Designing a nanobody against the antitoxin HicB

The target is HicB, the antitoxin of a bacterial toxin-antitoxin pair, and the binder is a nanobody.

Target sequence: MENLDRYTYREEWSEEDGVYIARCLEFPSLSAHGTSPEAALAELRGIVAIIVADLSANGEAIPEPLGLRQYSGRLVLRLPKALHREAAIRAAEEGVSLNQYLLARLA

Starting nanobody: DVQLVESGGGLVNPGGSLRLSCAASGRTLKNYAMGWFRQAPGKEREFVVAIGTNGKTFDAVSLEGRFTISRDNAKNTVYLQINSLRPEDTAVYYCASAKYSTRSPGDVYLYDLYWGQGTLVTVSS

A model of the two together, with the target as the first chain:
């Protein structure tokens, strides 16, 4: 139950379909529709609840909520060589490390 | 493909009990995960309890074990036993069934989802 409430839900208007679409980031293949954001989200939460309950009851793996995962703050970026060079040059021009330069761009 | 019809709702006093039924037609329920949900006036539909294809159950922790799901595959029916009813349990109760597959954690494909029309439970205040 608590993990069901801790998943990351998003909803948005779909101009193509003329409805609101809800998605759950931890279950990217699931979606639901509604005539309001609330209706779409309620439908999706119901779908996720039944599926998680059955997976749990059968002892099967369930995605951990993104908000509860542990993050070290360390990661590896793979950049095109030209972009890497450009970022390094701009960091030097600003008098900061490449890491500091990139952090400023994310913030 | 599957039709679900809830029954057993009605008016009860606080502290009372009710047993709701969810009868299915069209296909046998034994291969479907089943759940009960409820929607109180002015609120969104919320999860109450589920039962897996293997018969194990999972309930909403906030409901303190007052709600028990069971299934009778011979009758193609799922039940919800509600005990110690409180005024805040007043809601329309819905039965739902899902058939899905899993390729990896989080890669879940939903084949079928069916909802009943609901049965009203009113607990007098």
């Amino acid at each position: 139950m608590e993990n069901l409430d801790r998943y990351t839900y998003r909803e948005e208007w779909s101009e193509e379909d003329g409805v609101y679409i809800a998605r759950c980031l931890e279950f990217p293949s699931l979606s639901a529709h509604g005539t309001s954001p609330e209706a779409a989200l309620a439908e999706l939460r119901g779908i996720v609840a039944i599926i998680v309950a059955d997976l749990s009851a059968n002892g099967e793996a369930i995605p951990e909520p993104l908000g509860l995962r542990q993050y070290s703050g360390r990661l590896v970026l793979r950049l095109p060589k030209a972009l890497h060079r450009e970022a390094a040059i701009r960091a030097a021009e600003e008098g900061v490390s490449l890491n500091q330069y990139l952090l400023a761009r994310l913030a | 493909d599957v039709q679900l019809v809830e029954s057993g709702g009605g008016l009860v006093n606080p502290g009372g009990s009710l047993r709701l039924s969810c009868a299915a037609s069209g296909r046998t329920l034994k291969n479907y995960a089943m759940g009960w949900f409820r929607q109180a006036p002015g609120k969104e539909r919320e999860f109450v309890v589920a039962i897996g294809t293997n018969g194990k159950t999972f309930d909403a922790v906030s409901l303190e074990g007052r709600f028990t799901i069971s299934r009778d595959n011979a009758k193609n029916t799922v039940y919800l036993q509600i005990n110690s009813l409180r005024p805040e349990d007043t809601a329309v109760y819905y039965c739902a069934s899902a058939k899905y597959s899993t390729r990896s954690p989080g890669d879940v494909y939903l084949y079928d989802l069916y909802w009943g029309q609901g049965t009203l439970v009113t607990v007098s205040s």

The site centers on a target helix that presents G46, I47, A49, I50, I51 and L55 between the acidic E43 and D54. Target loops flank it at E26 to L30 and E60 to P63. Numbering runs sequentially along each chain, following no antibody scheme. Every structure and effect described here is a computed prediction, untested by experiment. Each trial edits the template, the best nanobody so far.

1. What follows from D59->Y in CDR2 and L113->I in CDR3? Predicted binding is about the same, and the template stays. Position 59 makes no steady contact as either residue. L113 packs against target I47, whereas isoleucine only grazes it, a loss that appears to cost little.

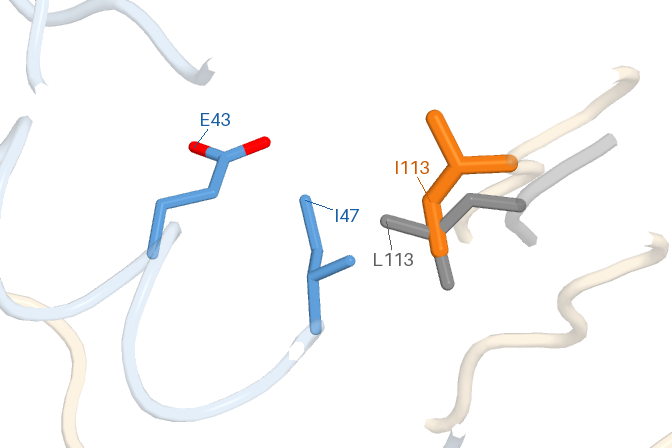
L113->I is shown near target E43 and I47, with the old side chain gray, the new one orange and target residues blue. The close-ups each come from a single predicted structure, whose polar contacts are dashed; the description keeps to bonds found in a majority of the models.

2. How do T102->R and G106->T, both in CDR3, fare? The variant is predicted to bind better and becomes the template. T102 hardly reaches the target, but the longer arginine lies against target L55, forms a salt bridge with E60 and hydrogen bonds to the backbone of A61. Position 106 still only brushes the target loop around F27, and binder P105 loses its packing on target A61. Arginine is the likelier contributor, though neither edit is tried alone.

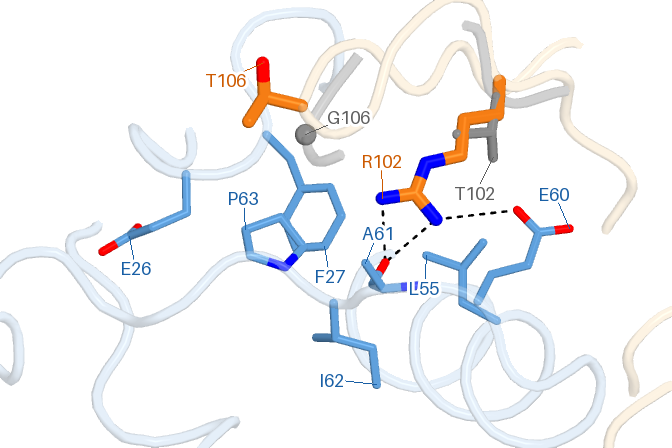
T102->R and G106->T are shown with target F27, L55, E60 and A61.

3. What about K56->T in CDR2, with Y100->L, Y109->D and L110->Y in CDR3? This set scores below the template. Position 56 lets go of target A57. Leucine 100 keeps target L55 and gains E60, but loses I51 and hydrogen bonds to D54 only through backbone. Positions 109 and 110 engage target S29, with 110 leaving I47. The pose shifts, and binder T53 parts from target D54. Giving up both helix isoleucines may be the costly part.

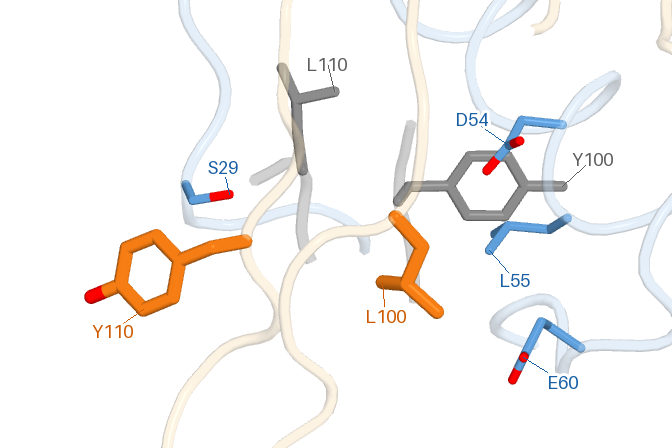
Y100->L and L110->Y are shown with target S29, D54, L55 and E60, the old binder laid onto the new pose.

4. What happens with N54->W and K56->Y in CDR2? Predicted binding is weaker, and no reliable pose emerges. In the template, both residues rest on target A57, and N54 hydrogen bonds to its backbone. Two large rings may fit poorly at this end of the helix, but there are no new contacts to confirm that.

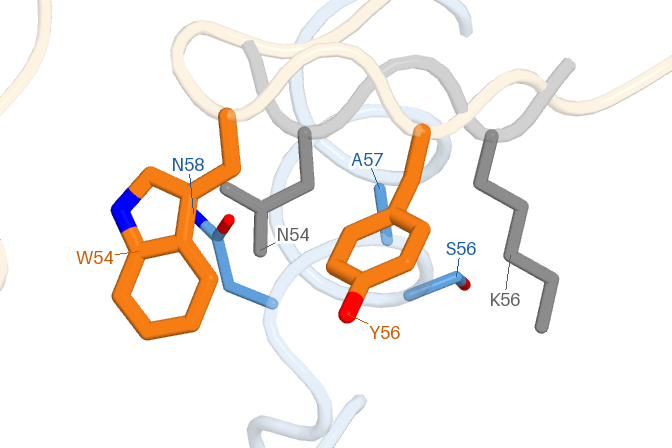
N54->W and K56->Y are shown beside target S56, A57 and N58.

5. And the CDR2 pair F58->W and D59->W? It is predicted to be tolerated, without displacing the template. Tryptophan 58 keeps phenylalanine's contacts with target M1 and A53 and adds V52 and S56, while position 59 still just skims M1. Covering more of this edge brings no evident gain.

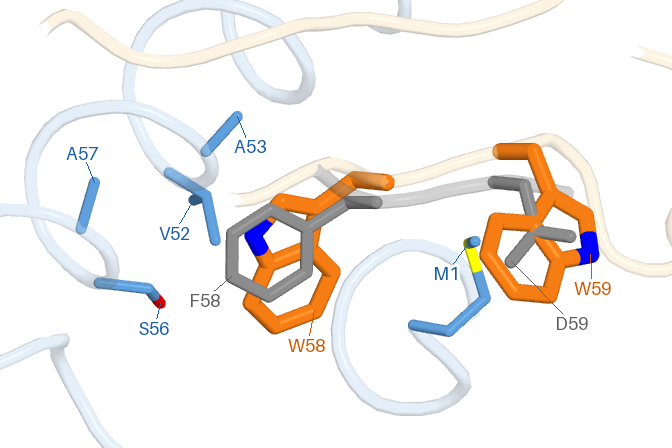
F58->W and D59->W are shown with target M1, V52, A53 and S56.

6. Where do G52->I and F58->Y, also in CDR2, lead? The variant scores far below the template and has no dependable pose. G52 lies close to target A53, D54 and A57, where a side chain branching right beside the backbone might not fit. Tyrosine adds only a hydroxyl to the ring that packs on target M1 and A53, so suspicion falls mainly on isoleucine.

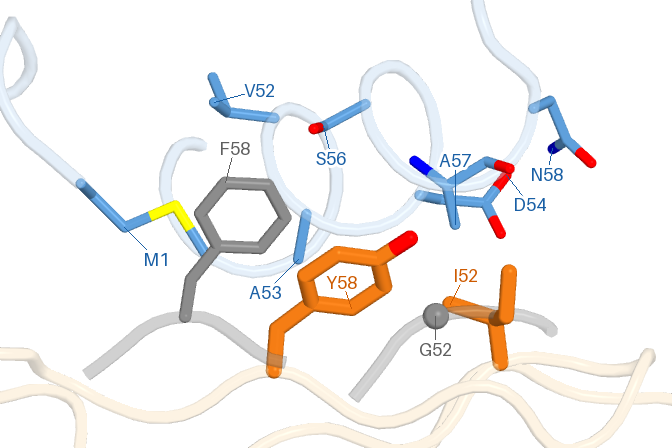
G52->I and F58->Y are shown near target M1, A53, D54 and A57.

7. What do A98->Y and D107->S do in CDR3? The design is predicted to bind worse. Tyrosine packs on target I50 as alanine does, but the pose moves and binder A33 and T53 lose target D54, despite new contacts elsewhere. Serine 107 also gives up the hydrogen bond to target S29. The large ring plausibly pushes the binder out of position.

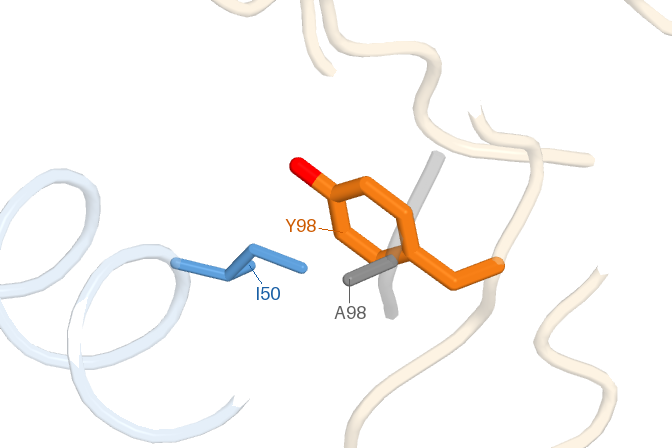
A98->Y is shown against target I50.

8. How does A33->G in CDR1 combine with D59->E in CDR2? The pair is predicted to be damaging. Removing alanine's methyl group ends its packing on target D54, and glutamate 59 finds no steady partner. Binder T53 also loses packing on target D54, and binder N54 releases target A57. A33 may help seat CDR2 in this template.

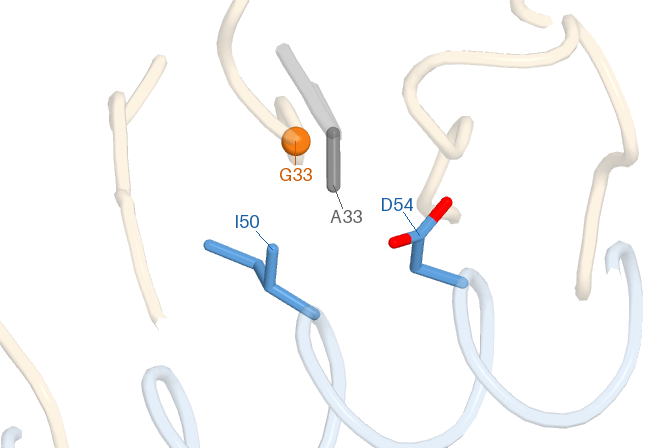
A33->G is shown with target I50 and D54.

9. What if A33->G comes with K56->E, Y100->F and R102->F? Predicted binding is far weaker, with no trustworthy pose. The edits remove the methyl against target D54, reverse the charge beside target A57, and take away the tyrosine hydroxyl and the salt bridge to target E60. Lost polar partners and added negative charge could both matter near this acidic patch, but their shares cannot be separated.

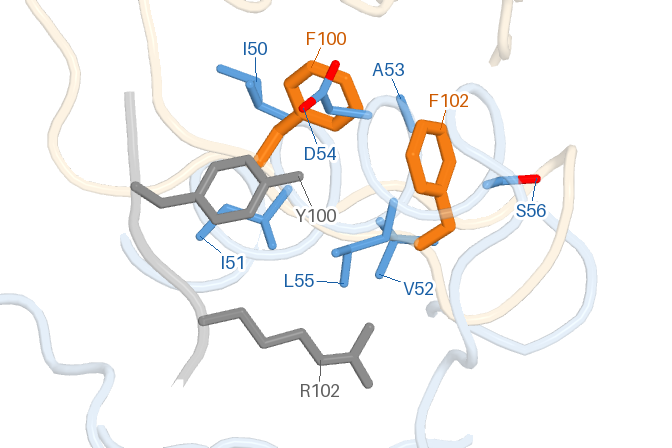
Y100->F and R102->F are shown along target I50 to S56, the variant laid onto the earlier design's pose.

10. What comes of G35->R in CDR1, with R102->W, R103->K and Y109->I in CDR3? The result scores far below the template, and its placement is uncertain. G35 lies near target I50, a hydrophobic spot probably ill suited to a long, charged side chain. Tryptophan 102 cannot form the salt bridge to target E60, while R103 and Y109 have only faint contact near target S29 to lose. No single cause is established.

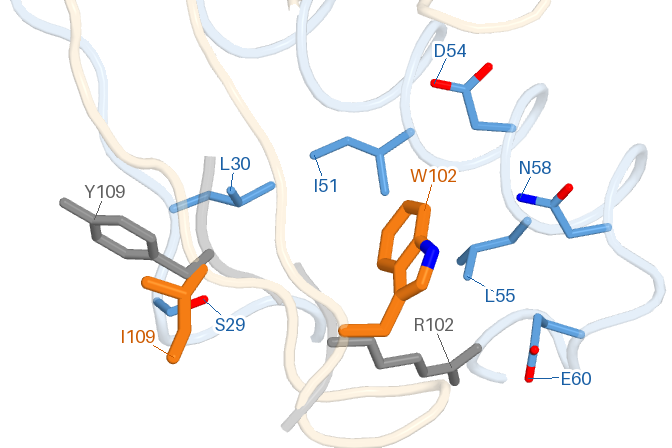
R102->W and Y109->I are shown with target S29, L30, L55 and E60.

11. How about F58->G in CDR2, with V108->I, L110->V and L113->F in CDR3? This design is predicted to bind better and is the new template. Isoleucine 108 keeps target F27 and I51, adds L30 and makes a backbone hydrogen bond with S29. Phenylalanine 113 spreads from target I47 onto E43, G46 and I50, where glycine's lack of a side chain leaves room for a ring. Positions 58 and 110 recede, and binder T53 loses target D54, but framework F37 gains target A49 and framework F47 gains target L4 and A53. Broader hydrophobic packing probably outweighs the losses.

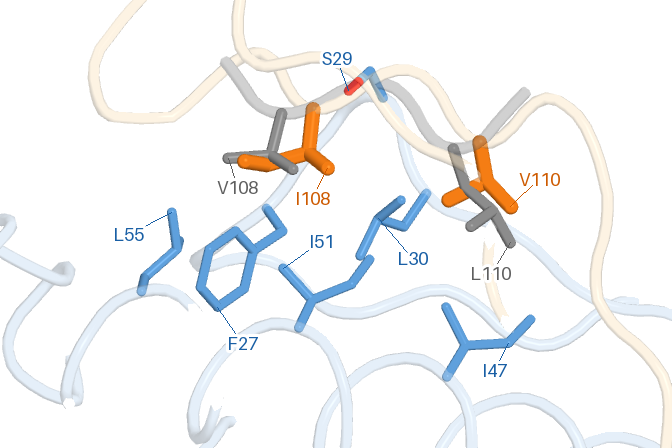
V108->I and L110->V are shown with target F27, S29, L30, I47 and I51.

12. What is the effect of S97->D and R102->Y in CDR3? The variant scores level with the template, which is retained. Position 97 remains at the fringe of target I50. Tyrosine 102 trades arginine's polar bonds for packing on target L55 and E60. Binder P105 and T106 settle onto target P63 and P28 respectively, while binder D107 loses its bond to target S29. The salt bridge is apparently replaceable here.

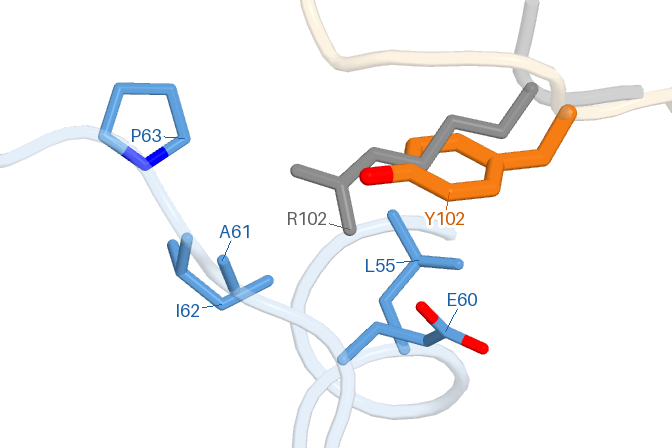
R102->Y is shown with target L55, E60 and A61.

13. What do G52->M in CDR2 and P105->F in CDR3 bring? They are predicted to be advantageous, and both enter the template. Methionine packs on target A53 and D54; being unbranched and flexible, it may fit where isoleucine seemingly does not. Phenylalanine reaches target F27, A61 and P63, a nonpolar patch that P105 does not steadily touch. Binder K56 gains a hydrogen bond to target N58, Y100 shifts from target L55 toward I50, and R102 trades the target's A61 backbone for D54, which binder A33 releases. The credit belongs to the pair.

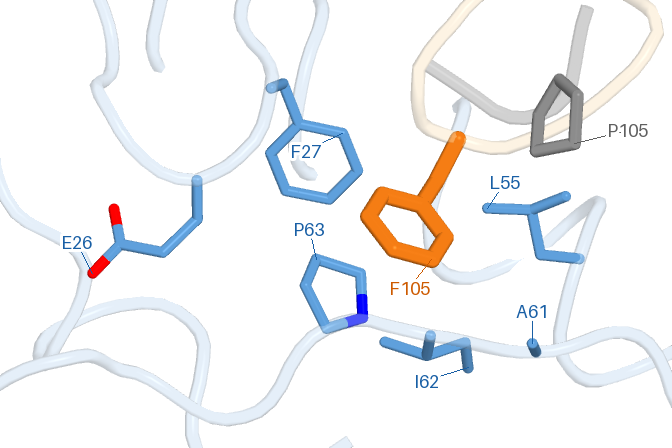
P105->F is shown with target F27, A61 and P63, the old binder laid onto the new pose.

14. What of G58->Y in CDR2 and R102->K in CDR3? Predicted binding is essentially unchanged, so the template stands. Lysine, also long and positive, reproduces arginine's packing on target D54 and L55 and its salt bridges to D54 and E60. Tyrosine 58 covers target M1, A53 and S56, while framework F47 loses target L4. Its tolerance here strengthens the suspicion of isoleucine 52 in trial 6.

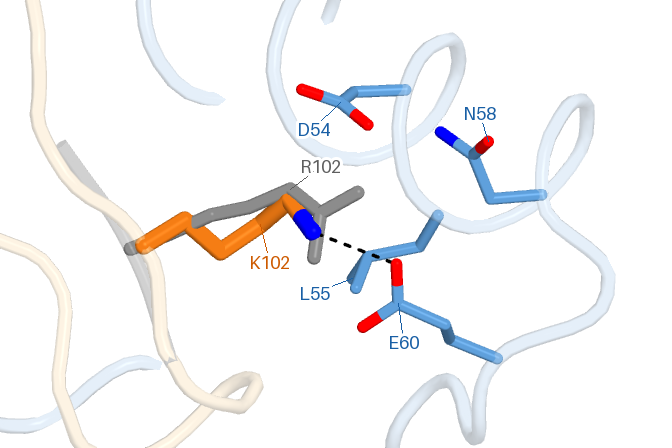
R102->K is shown with target D54, L55 and E60.

15. How do G58->A in CDR2 and Y100->F in CDR3 compare? They are predicted to be tolerated, and are not carried forward. Alanine rests on target A53. Phenylalanine keeps target I51 and D54 but loses I50 and the hydrogen bond to D54. Binder K56, R102 and F105 also shed contacts, and binder E44 gains a salt bridge with target R45. The tyrosine hydroxyl seems dispensable in this setting.

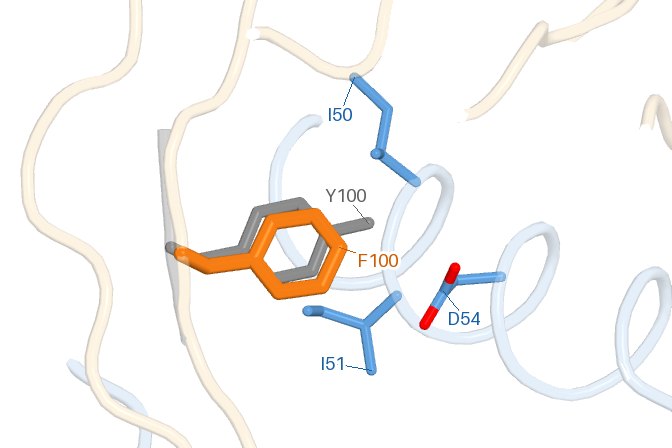
Y100->F is shown with target I50, I51 and D54.

16. What results from D59->I in CDR2, with R102->I, I108->L and V110->E in CDR3? The variant is predicted to bind far worse, without a credible pose. Isoleucine 102 cannot form salt bridges to target D54 and E60, and leucine 108 reshapes the side chain against target L30 and I51. Glutamate 110 puts a charge where valine meets target I47, a plausible penalty. Position 59 has little contact to lose.

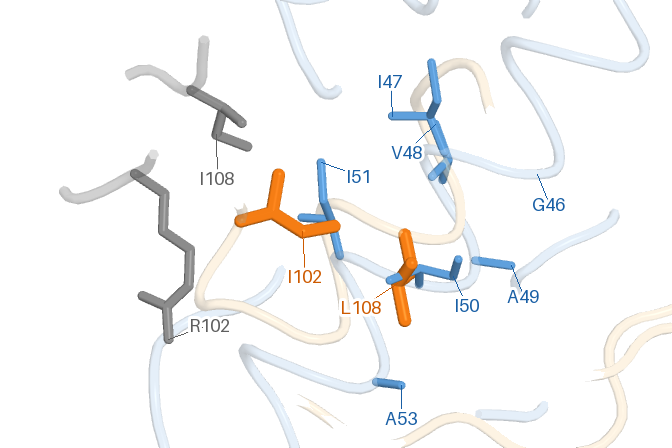
R102->I and I108->L are shown along target G46 to A53, the variant laid onto the earlier design's pose.

17. What happens in CDR3 with A98->G, Y100->H, V110->A and F113->Y? Predicted binding is much weaker, and the pose is unresolved. Positions 98 and 110 shrink where they pack on target I50 and I47, respectively. Positions 100 and 113 become more polar over the same hydrophobic stretch. Together the edits probably undermine the central packing.

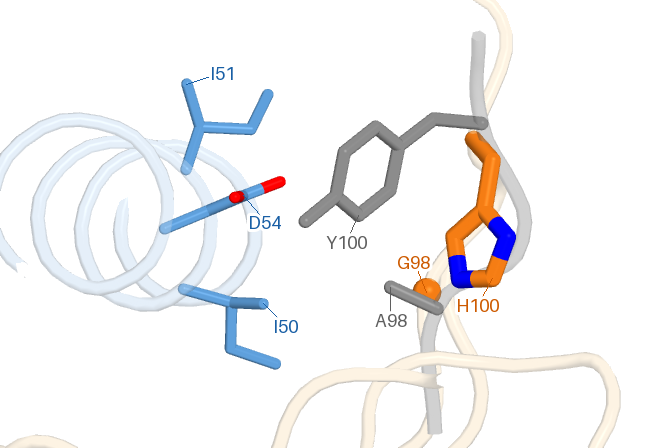
Y100->H and A98->G are shown with target I50, I51 and D54, the variant laid onto the earlier design's pose.

The best design overall comes from trial 13 and carries G52->M, F58->G, T102->R, P105->F, G106->T, V108->I, L110->V and L113->F. It is predicted to bind far better than the starting nanobody, with a confidently modelled interface.

Final nanobody: DVQLVESGGGLVNPGGSLRLSCAASGRTLKNYAMGWFRQAPGKEREFVVAIMTNGKTGDAVSLEGRFTISRDNAKNTVYLQINSLRPEDTAVYYCASAKYSRRSFTDIYVYDFYWGQGTLVTVSS

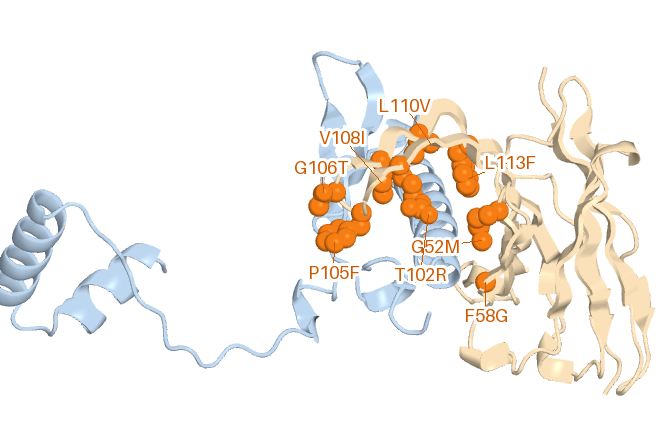
The final complex is shown with the target pale blue, the binder pale orange and side chains that differ from the start as orange spheres.

What, then, does HicB want from a binder? The predictions favor hydrophobic cover over target G46, I47, A49, I50 and I51, supplied by framework F37, F47 and W115 and by CDR3: small A98, an aromatic ring at 100, aliphatic I108 and V110, and phenylalanine at 113. They also favor a ring at binder 105 against target F27, A61 and P63, flexible methionine at binder 52 against target A53 and D54, and lysine at binder 56 beside target A57 and N58. Binder 102 suits arginine or lysine facing target D54 and E60, although tyrosine is tolerated. Binder 58 accepts many sizes, and 59 hardly touches the target.

Since edits come in groups, the cautions are inferences. The predictions argue against charge at binder 35 or 110, isoleucine at 52, glycine at 33, a large ring at 98, paired rings at 54 and 56, and thinning the packing over the target's helix isoleucines or making it more polar.